# Mutating a nanobody against a helical site on a cytoplasmic protein

A lone phenylalanine sits in a loop at the edge of this site, which is otherwise mostly helical and mixes leucines and isoleucines with charged and polar residues. The target is a cytoplasmic protein, possibly just one domain of it, and the binder is a nanobody.

Target: MEINPDREKLIELAHYRMPFGKYKGRYLVDLPEPYLVWFQQKGFPDGKLGDLLRSMLEIKTNSLESIIRKIQKHFPKETR

Starting nanobody: QVQLVESGGGSVQAGGSLRLSCAASGSIPRSYILGWFRQAPGKEREGVAALILGLDLEYYANSVKGRFTVSLDNAKNTVYLQMNSLKPEDTALYYCAAFRFRSGTSYSSGLSAYWGQGTQVTVSA

Modelled complex:
Amino acid sequence: MEINPDREKLIELAHYRMPFGKYKGRYLVDLPEPYLVWFQQKGFPDGKLGDLLRSMLEIKTNSLESIIRKIQKHFPKETR
Amino acid sequence: QVQLVESGGGSVQAGGSLRLSCAASGSIPRSYILGWFRQAPGKEREGVAALILGLDLEYYANSVKGRFTVSLDNAKNTVYLQMNSLKPEDTALYYCAAFRFRSGTSYSSGLSAYWGQGTQVTVSA
């Protein structure tokens, strides 16, 4: 079975936690939209986190938040 | 790039049914989220139903569960929304939309979002 890279990206986006700052430990979908807008204004971090934050702002502005929460519920956090 | 054309909107009495269609150009990769959104006057646009193709999941808003069904006909590249037991509260402009993350070796900025022009659904009491 071929692995779908976009599947992994969606699941990861849905479960990624903010690694620092005022909302450290929150799922990105749980970040307030004004906080994401603040990153847009000041500059997103470089690398993976910045890309995920950009994606989450797009999620919120395109009314997709409920779909992300559906993904969270159906694919609970992976065990390590 | 994907182009979306909605059809099937119209007027119906409460309790009636309508089937909306959304024809998509080209093939539909499994990386897409395909869905129906609606916007009533004075309200924010809301998600109604969607297929999350890469995860084999369906999403439905609580207000439509049990009444609406989203489906995909792969042969016709067409997404449907079957709307049963319609209520006046379902009156809205209904949009078909497709979303995917931009691909590559890293996350690129943003989603690619493709929206149709919308089709009006009016449900009279």
């Amino acid at each position: 079975m071929e692995i779908n890279p976009d599947r992994e990206k969606l699941i990861e986006l849905a479960h990624y936690r903010m690694p620092f700052g005022k909302y450290k430990g929150r799922y990105l979908v749980d970040l307030p939209e004004p906080y994401l807008v603040w990153f847009q204004q000041k500059g997103f971090p470089d690398g993976k986190l910045g890309d995920l934050l950009r994606s989450m702002l797009e999620i919120k502005t395109n009314s997709l938040e409920s779909i992300i929460r559906k993904i969270q519920k159906h694919f609970p956090k992976e065990t390590r | 790039q994907v182009q979306l054309v909605e059809s099937g909107g119209g007027s119906v009495q409460a309790g009636g049914s309508l089937r909306l269609s959304c024809a998509a150009s080209g093939s539909i990769p499994r990386s897409y989220i395909l869905g129906w959104f609606r916007q009533a006057p004075g309200k924010e646009r809301e998600g109604v139903a969607a297929l999350i193709l890469g995860l084999d999941l369906e999403y439905y808003a609580n207000s439509v569960k049990g009444r609406f069904t989203v489906s995909l006909d792969n042969a016709k590249n067409t997404v449907y929304l079957q709307m049963n037991s319609l209520k006046p509260e379902d009156t809205a402009l209904y949009y078909c939309a497709a979303f995917r993350f931009r691909s590559g070796t890293s996350y690129s900025s943003g989603l690619s979002a493709y929206w149709g022009q919308g089709t009006q659904v009016t449900v009279s009491a």

Nothing here is measured: the structures and binding outcomes are all predictions. Nanobody numbering is sequential, not an antibody scheme. Each trial mutates the running best, initially the starting nanobody.

## Trial 1: A50R/G54N

In the binder's CDR2, Ala50 rests against target Ile67, while Gly54 grazes target Asn4 and Arg7. A50R/G54N likely makes the binder much looser than the running best, and is dropped. No reliable pose emerges. Arginine may be too bulky and charged beside Ile67, but neither mutation is tested alone.

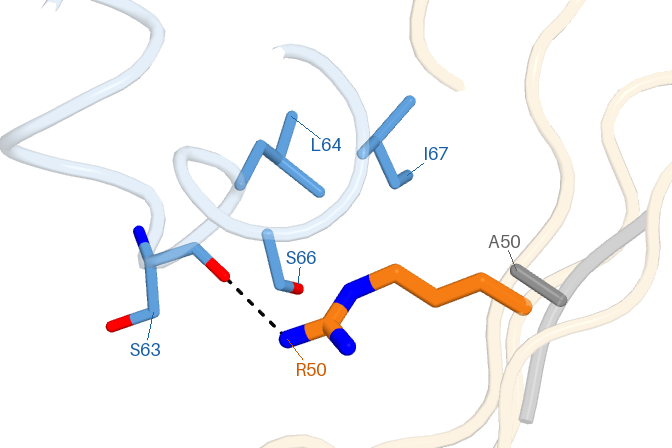
A50R near target Ser63, Leu64, Ser66 and Ile67, with the old side chain gray, the new one orange and target residues blue. Each close-up shows one of several predicted models, with close polar atoms joined by dashes; the text follows the consensus of the predictions, so the two can differ.

## Trial 2: Y59K/L111V

Tyr59 in CDR2 lies against target Ser66 and Ile67, and Leu111 in CDR3 meets target Glu58. The Y59K/L111V form is predicted to grip the target far less tightly, so it is discarded. Its placement is too uncertain to read contacts from. Losing the ring or shortening the leucine could each be responsible.

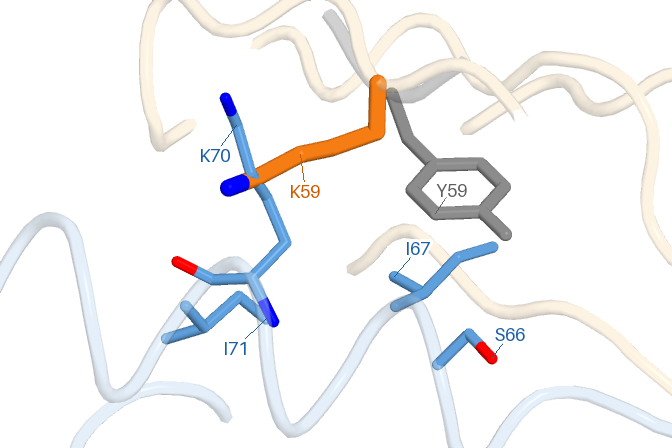
Y59K laid onto the earlier design's pose, with target Ser66, Ile67, Lys70 and Ile71.

## Trial 3: G54M/S112T

Gly54 only brushes target Asn4 and Arg7, and Ser112 in CDR3 has no steady partner. With G54M/S112T in place, predicted binding is stronger, and this becomes the running best.

Met54 lies against target Arg7 and Leu10, with a backbone hydrogen bond to Arg7, while Thr112 just reaches target Glu58. A flexible, nonpolar side chain covering Leu10 is a plausible explanation, though the mutations share the credit.

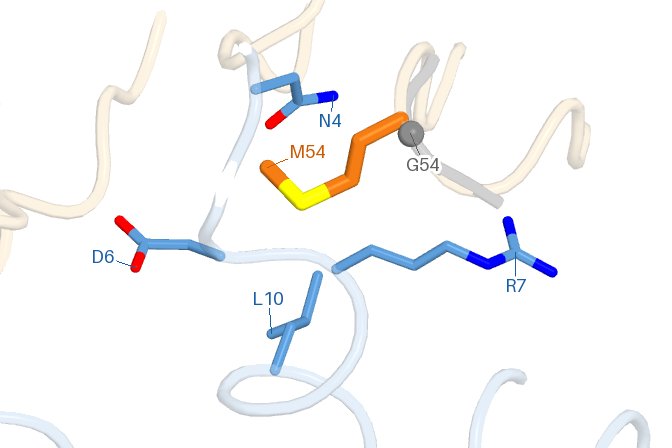
G54M with target Asn4, Asp6, Arg7 and Leu10.

## Trial 4: Y59K

Binder Tyr59 now hydrogen-bonds to target Ser66 and lies along Ser66, Ile67 and Lys70. On its own, Y59K sharply weakens predicted affinity and is not kept.

Lys59 touches only Ser66. In the binder's framework, Phe37 loses target Ser63 and Leu64, and Arg45 loses its hydrogen bond to Ser63. A positive charge next to target Lys70 may be unsettling this whole flank.

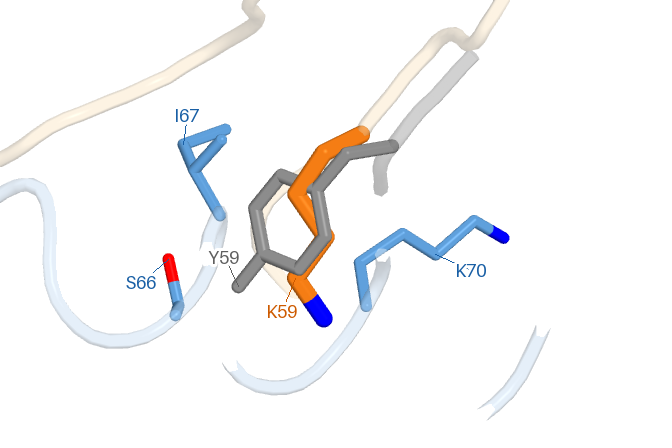
Y59K with target Ser66, Ile67 and Lys70.

## Trial 5: L55V/A113I

Leu55 in CDR2 nestles among target Arg7, Leu10, Ile11, Ile71 and Phe75, while Ala113 in CDR3 skims target Asn62. L55V/A113I likely makes the binder looser, so the running best stands.

Ile113 settles against Asn62, but Val55 retains only Arg7 and Phe75. Valine is probably too short to fill this hydrophobic hollow, although A113I may contribute.

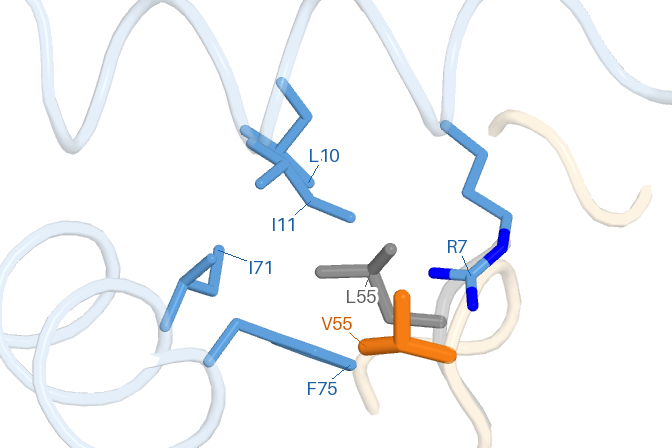
L55V with target Arg7, Leu10, Ile11, Ile71 and Phe75.

## Trial 6: F101V

Phe101 in CDR3 covers target Leu10, Leu13 and Ile59. The F101V form is expected to hold the target less tightly and is set aside. Val101 hardly reaches even Leu10, which suggests that this nonpolar patch needs a longer side chain.

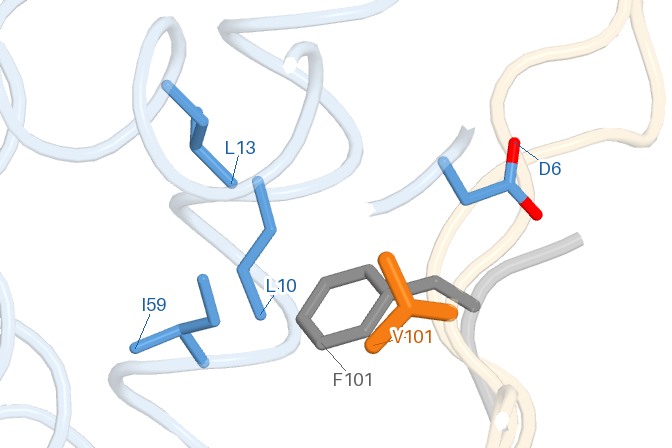
F101V with target Asp6, Leu10, Leu13 and Ile59.

## Trial 7: S31T

Ser31 in CDR1 makes no lasting contact in the running best. With S31T in place, modelled binding is about the same, and serine stays. Thr31 merely grazes target Asp6, so the extra methyl group seems to have little to do.

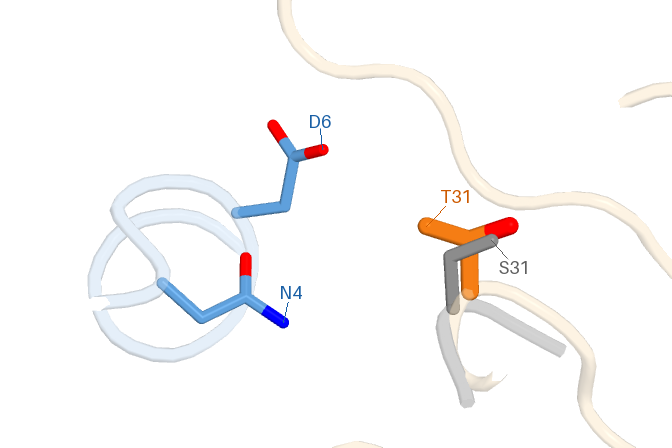
S31T with target Asn4 and Asp6.

## Trial 8: M54L/S108H

Met54 contacts target Arg7 and Leu10, and Ser108 in CDR3 lightly touches target Asp51. M54L/S108H lowers computed affinity and is not carried forward.

Leu54 meets target Asp6 and Arg7 but loses Leu10 and the backbone hydrogen bond to Arg7. His108 finds no steady partner. Branched leucine may lack methionine's reach, though the histidine could also cost something.

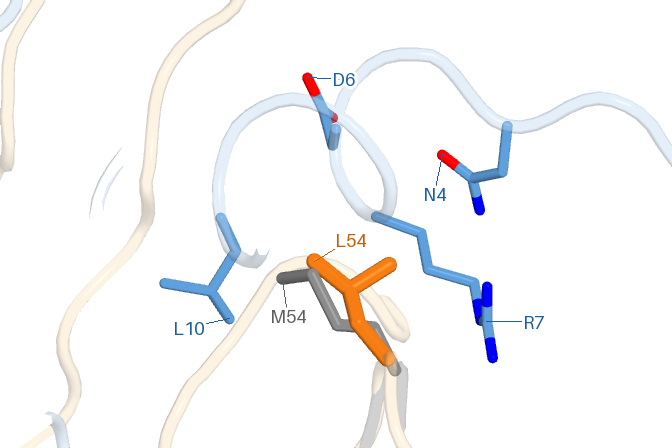
M54L with target Asn4, Asp6, Arg7 and Leu10.

## Trial 9: F99V/S109I

In CDR3, Phe99 leans on target Asn62 and Leu64, while Ser109 skims target Asp51, Arg54 and Ser55. F99V/S109I likely loosens binding relative to the running best, and is dropped.

Val99 keeps Leu64. Ile109 reaches target Lys9 and Leu10 and makes a backbone hydrogen bond to Ser55. However, binder Ala50 loses target Ile67, and binder Leu57 loses target Lys70 and Ile71. The new CDR3 contacts may come at the price of shifting CDR2.

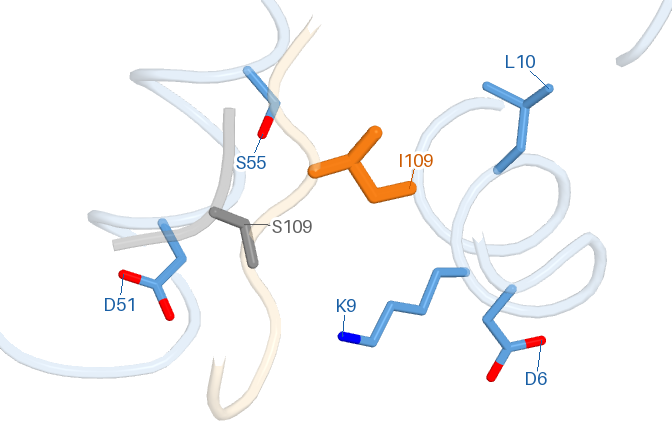
S109I with target Asp6, Lys9, Leu10, Asp51 and Ser55.

## Trial 10: L57D/S103K

Leu57 in CDR2 sits against target Lys70, Ile71 and His74, and Ser103 in CDR3 hydrogen-bonds to target Asp6. The L57D/S103K form is predicted to grip far less tightly and is discarded.

No dependable pose results. Both new charges have opposite charges nearby, but that may not repay the loss of a nonpolar contact and a short-range hydrogen bond.

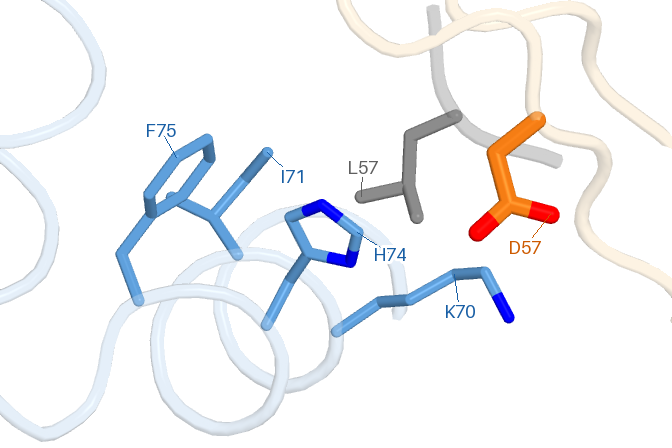
L57D with target Lys70, Ile71, His74 and Phe75.

## Trial 11: Y59N/Y107E

Tyr59 spans target Ser66, Ile67 and Lys70, whereas Tyr107 in CDR3 now only brushes target Asp51. With Y59N/Y107E in place, predicted binding is about level with the running best, which stays.

Asn59 preserves the hydrogen bond to Ser66 and the contact with Lys70, while Glu107 has no regular partner. Unless the mutations offset each other, the ring at 59 is dispensable, and lysine's problem is more likely its charge or the lost hydrogen bond.

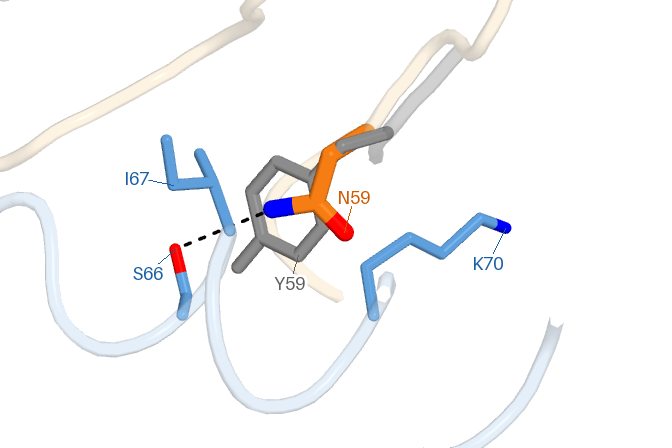
Y59N with target Ser66, Ile67 and Lys70.

## Trial 12: F101L/S108G

Phe101 rests on target Leu10, Leu13 and Ile59, and Ser108 skims target Asp51. F101L/S108G leaves computed affinity essentially as is and is not adopted.

Leu101 still reaches Leu10 and Leu13, and Gly108 grazes target Asp51 and Arg54. Set beside F101V, this suggests that nonpolar reach matters more at 101 than aromaticity.

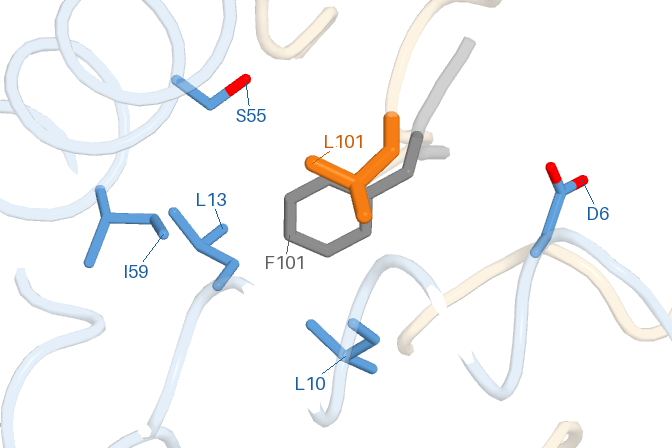
F101L with target Asp6, Leu10, Leu13, Ser55 and Ile59.

## Trial 13: F99V/Y107G

Phe99 contacts target Asn62 and Leu64, and Tyr107 has only a glancing contact with target Asp51. F99V/Y107G likely makes the binder tighter, and it becomes the running best.

Val99 keeps Leu64, and Gly107 forms backbone hydrogen bonds with target Asp51 and Arg54. Binder Phe101 trades target Leu13 for Asp6 and Lys9, while binder Gly110 and Leu111 lose backbone hydrogen bonds to target Ser55 and Glu58, respectively.

Glycine may let the loop approach more closely, which glutamate at 107 does not appear to do. F99V also appears in the weaker pairing with S109I, so its own contribution is unresolved.

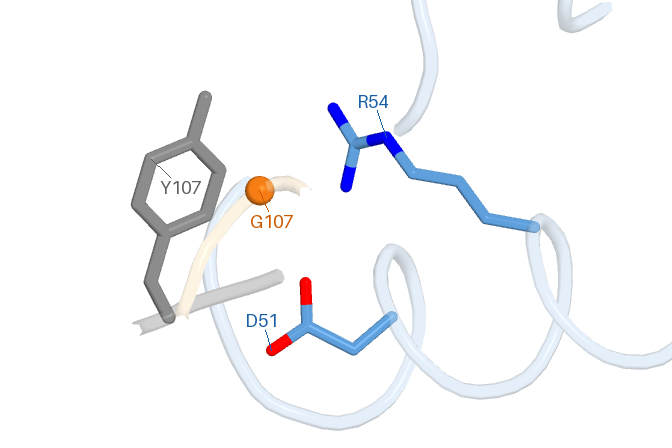
Y107G with target Asp51 and Arg54, the old binder laid onto the new pose.

## Trial 14: P29D

Pro29 in CDR1 has no steady contact with the target. The P29D form is predicted to grip more tightly and takes over as the running best. Asp29 has no steady contact either, so contacts don't explain the gain. Altered loop flexibility or long-range electrostatics are only guesses.

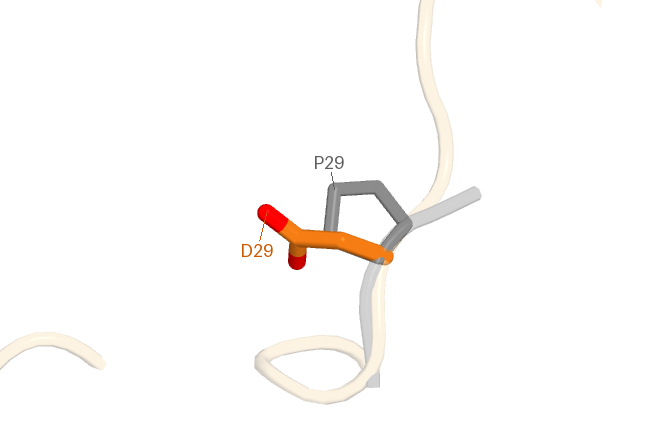
P29D, with no target residue close enough to draw.

## Trial 15: L57V/Y59K

Binder Leu57 lies against target Lys70, Ile71 and His74, and Tyr59 against target Ser66, Ile67 and Lys70. With L57V/Y59K in place, expected binding is far weaker, and the pair is dropped.

No trustworthy pose appears. Y59K alone causes a large predicted loss in trial 4, so this says little about valine at 57.

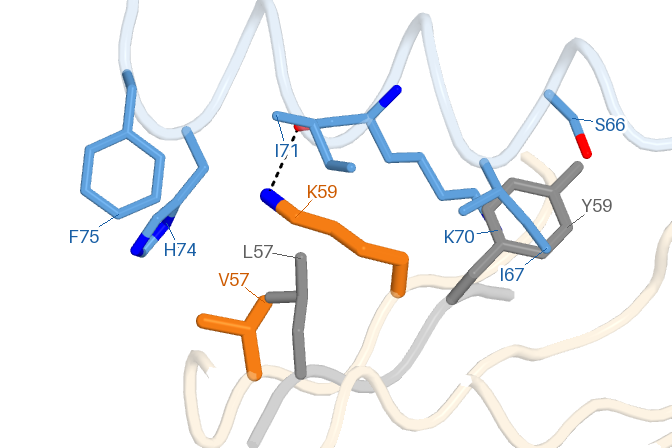
Y59K and L57V with target Ser66, Ile67, Lys70, Ile71, His74 and Phe75.

## Trial 16: G104H/S106Y

In CDR3, Gly104 grazes target Asp6 and Ser106 grazes target Asp51. G104H/S106Y leaves predicted affinity about where it is, and the running best stays.

His104 finds no stable contact, Tyr106 only skims Asp51, and binder Gly107 loses its hydrogen bond to Asp51. The added rings seem to find little to hold.

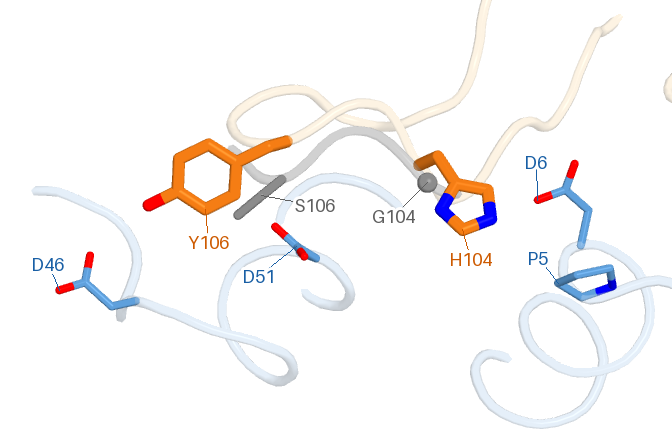
G104H and S106Y with target Pro5, Asp6, Asp46 and Asp51.

## The best design and what the target wants

The best design comes from trial 14 and carries P29D/G54M/F99V/Y107G/S112T. It is predicted to bind far more strongly than the start, with a confidently modelled interface.

Final nanobody: QVQLVESGGGSVQAGGSLRLSCAASGSIDRSYILGWFRQAPGKEREGVAALILMLDLEYYANSVKGRFTVSLDNAKNTVYLQMNSLKPEDTALYYCAAVRFRSGTSGSSGLTAYWGQGTQVTVSA

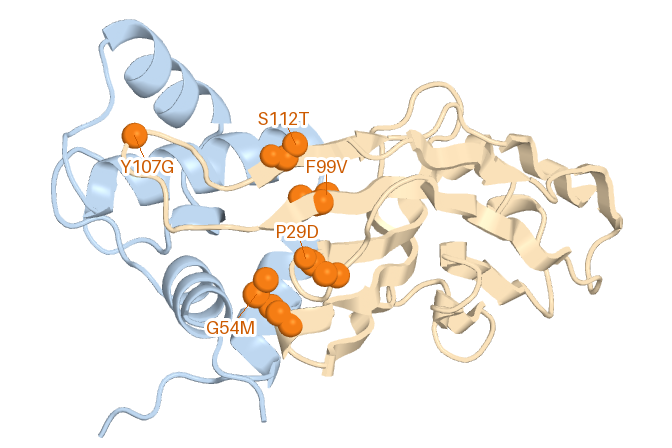
The final complex, with the target pale blue, the binder pale orange and side chains that differ from the start as orange spheres.

The predictions favor a nonpolar CDR2. Binder Ala50, Ile52, Met54, Leu55 and Leu57 together cover target Leu10, Ile11, Ile67, Ile71 and Phase75's neighboring His74, with Leu55 reaching Phe75 itself. Methionine looks best of the residues tried at 54, and leucine at 55, though both comparisons involve paired mutations. Position 59 appears to want a neutral side chain that hydrogen-bonds to target Ser66, such as tyrosine or asparagine.

In CDR3, the predictions favor phenylalanine or leucine at 101 over target Leu10, and accept valine at 99 against target Leu64. Small residues suit the polar contacts: binder Ser103 bonds to target Asp6, Gly107 to Asp51 and Arg54, and Ser109 to Ser55. The framework helps too, with Phe37 against target Ser63 and Leu64, and Arg45 and Trp115 bonding to target Ser63 and Asn62. Aspartate is favored at binder position 29, for reasons that remain unclear.

The clearest things to avoid are lysine at 59 and valine at 101. Paired trials also argue against charges at 50, 57 or 103, a shorter side chain at 55, and isoleucine at 109.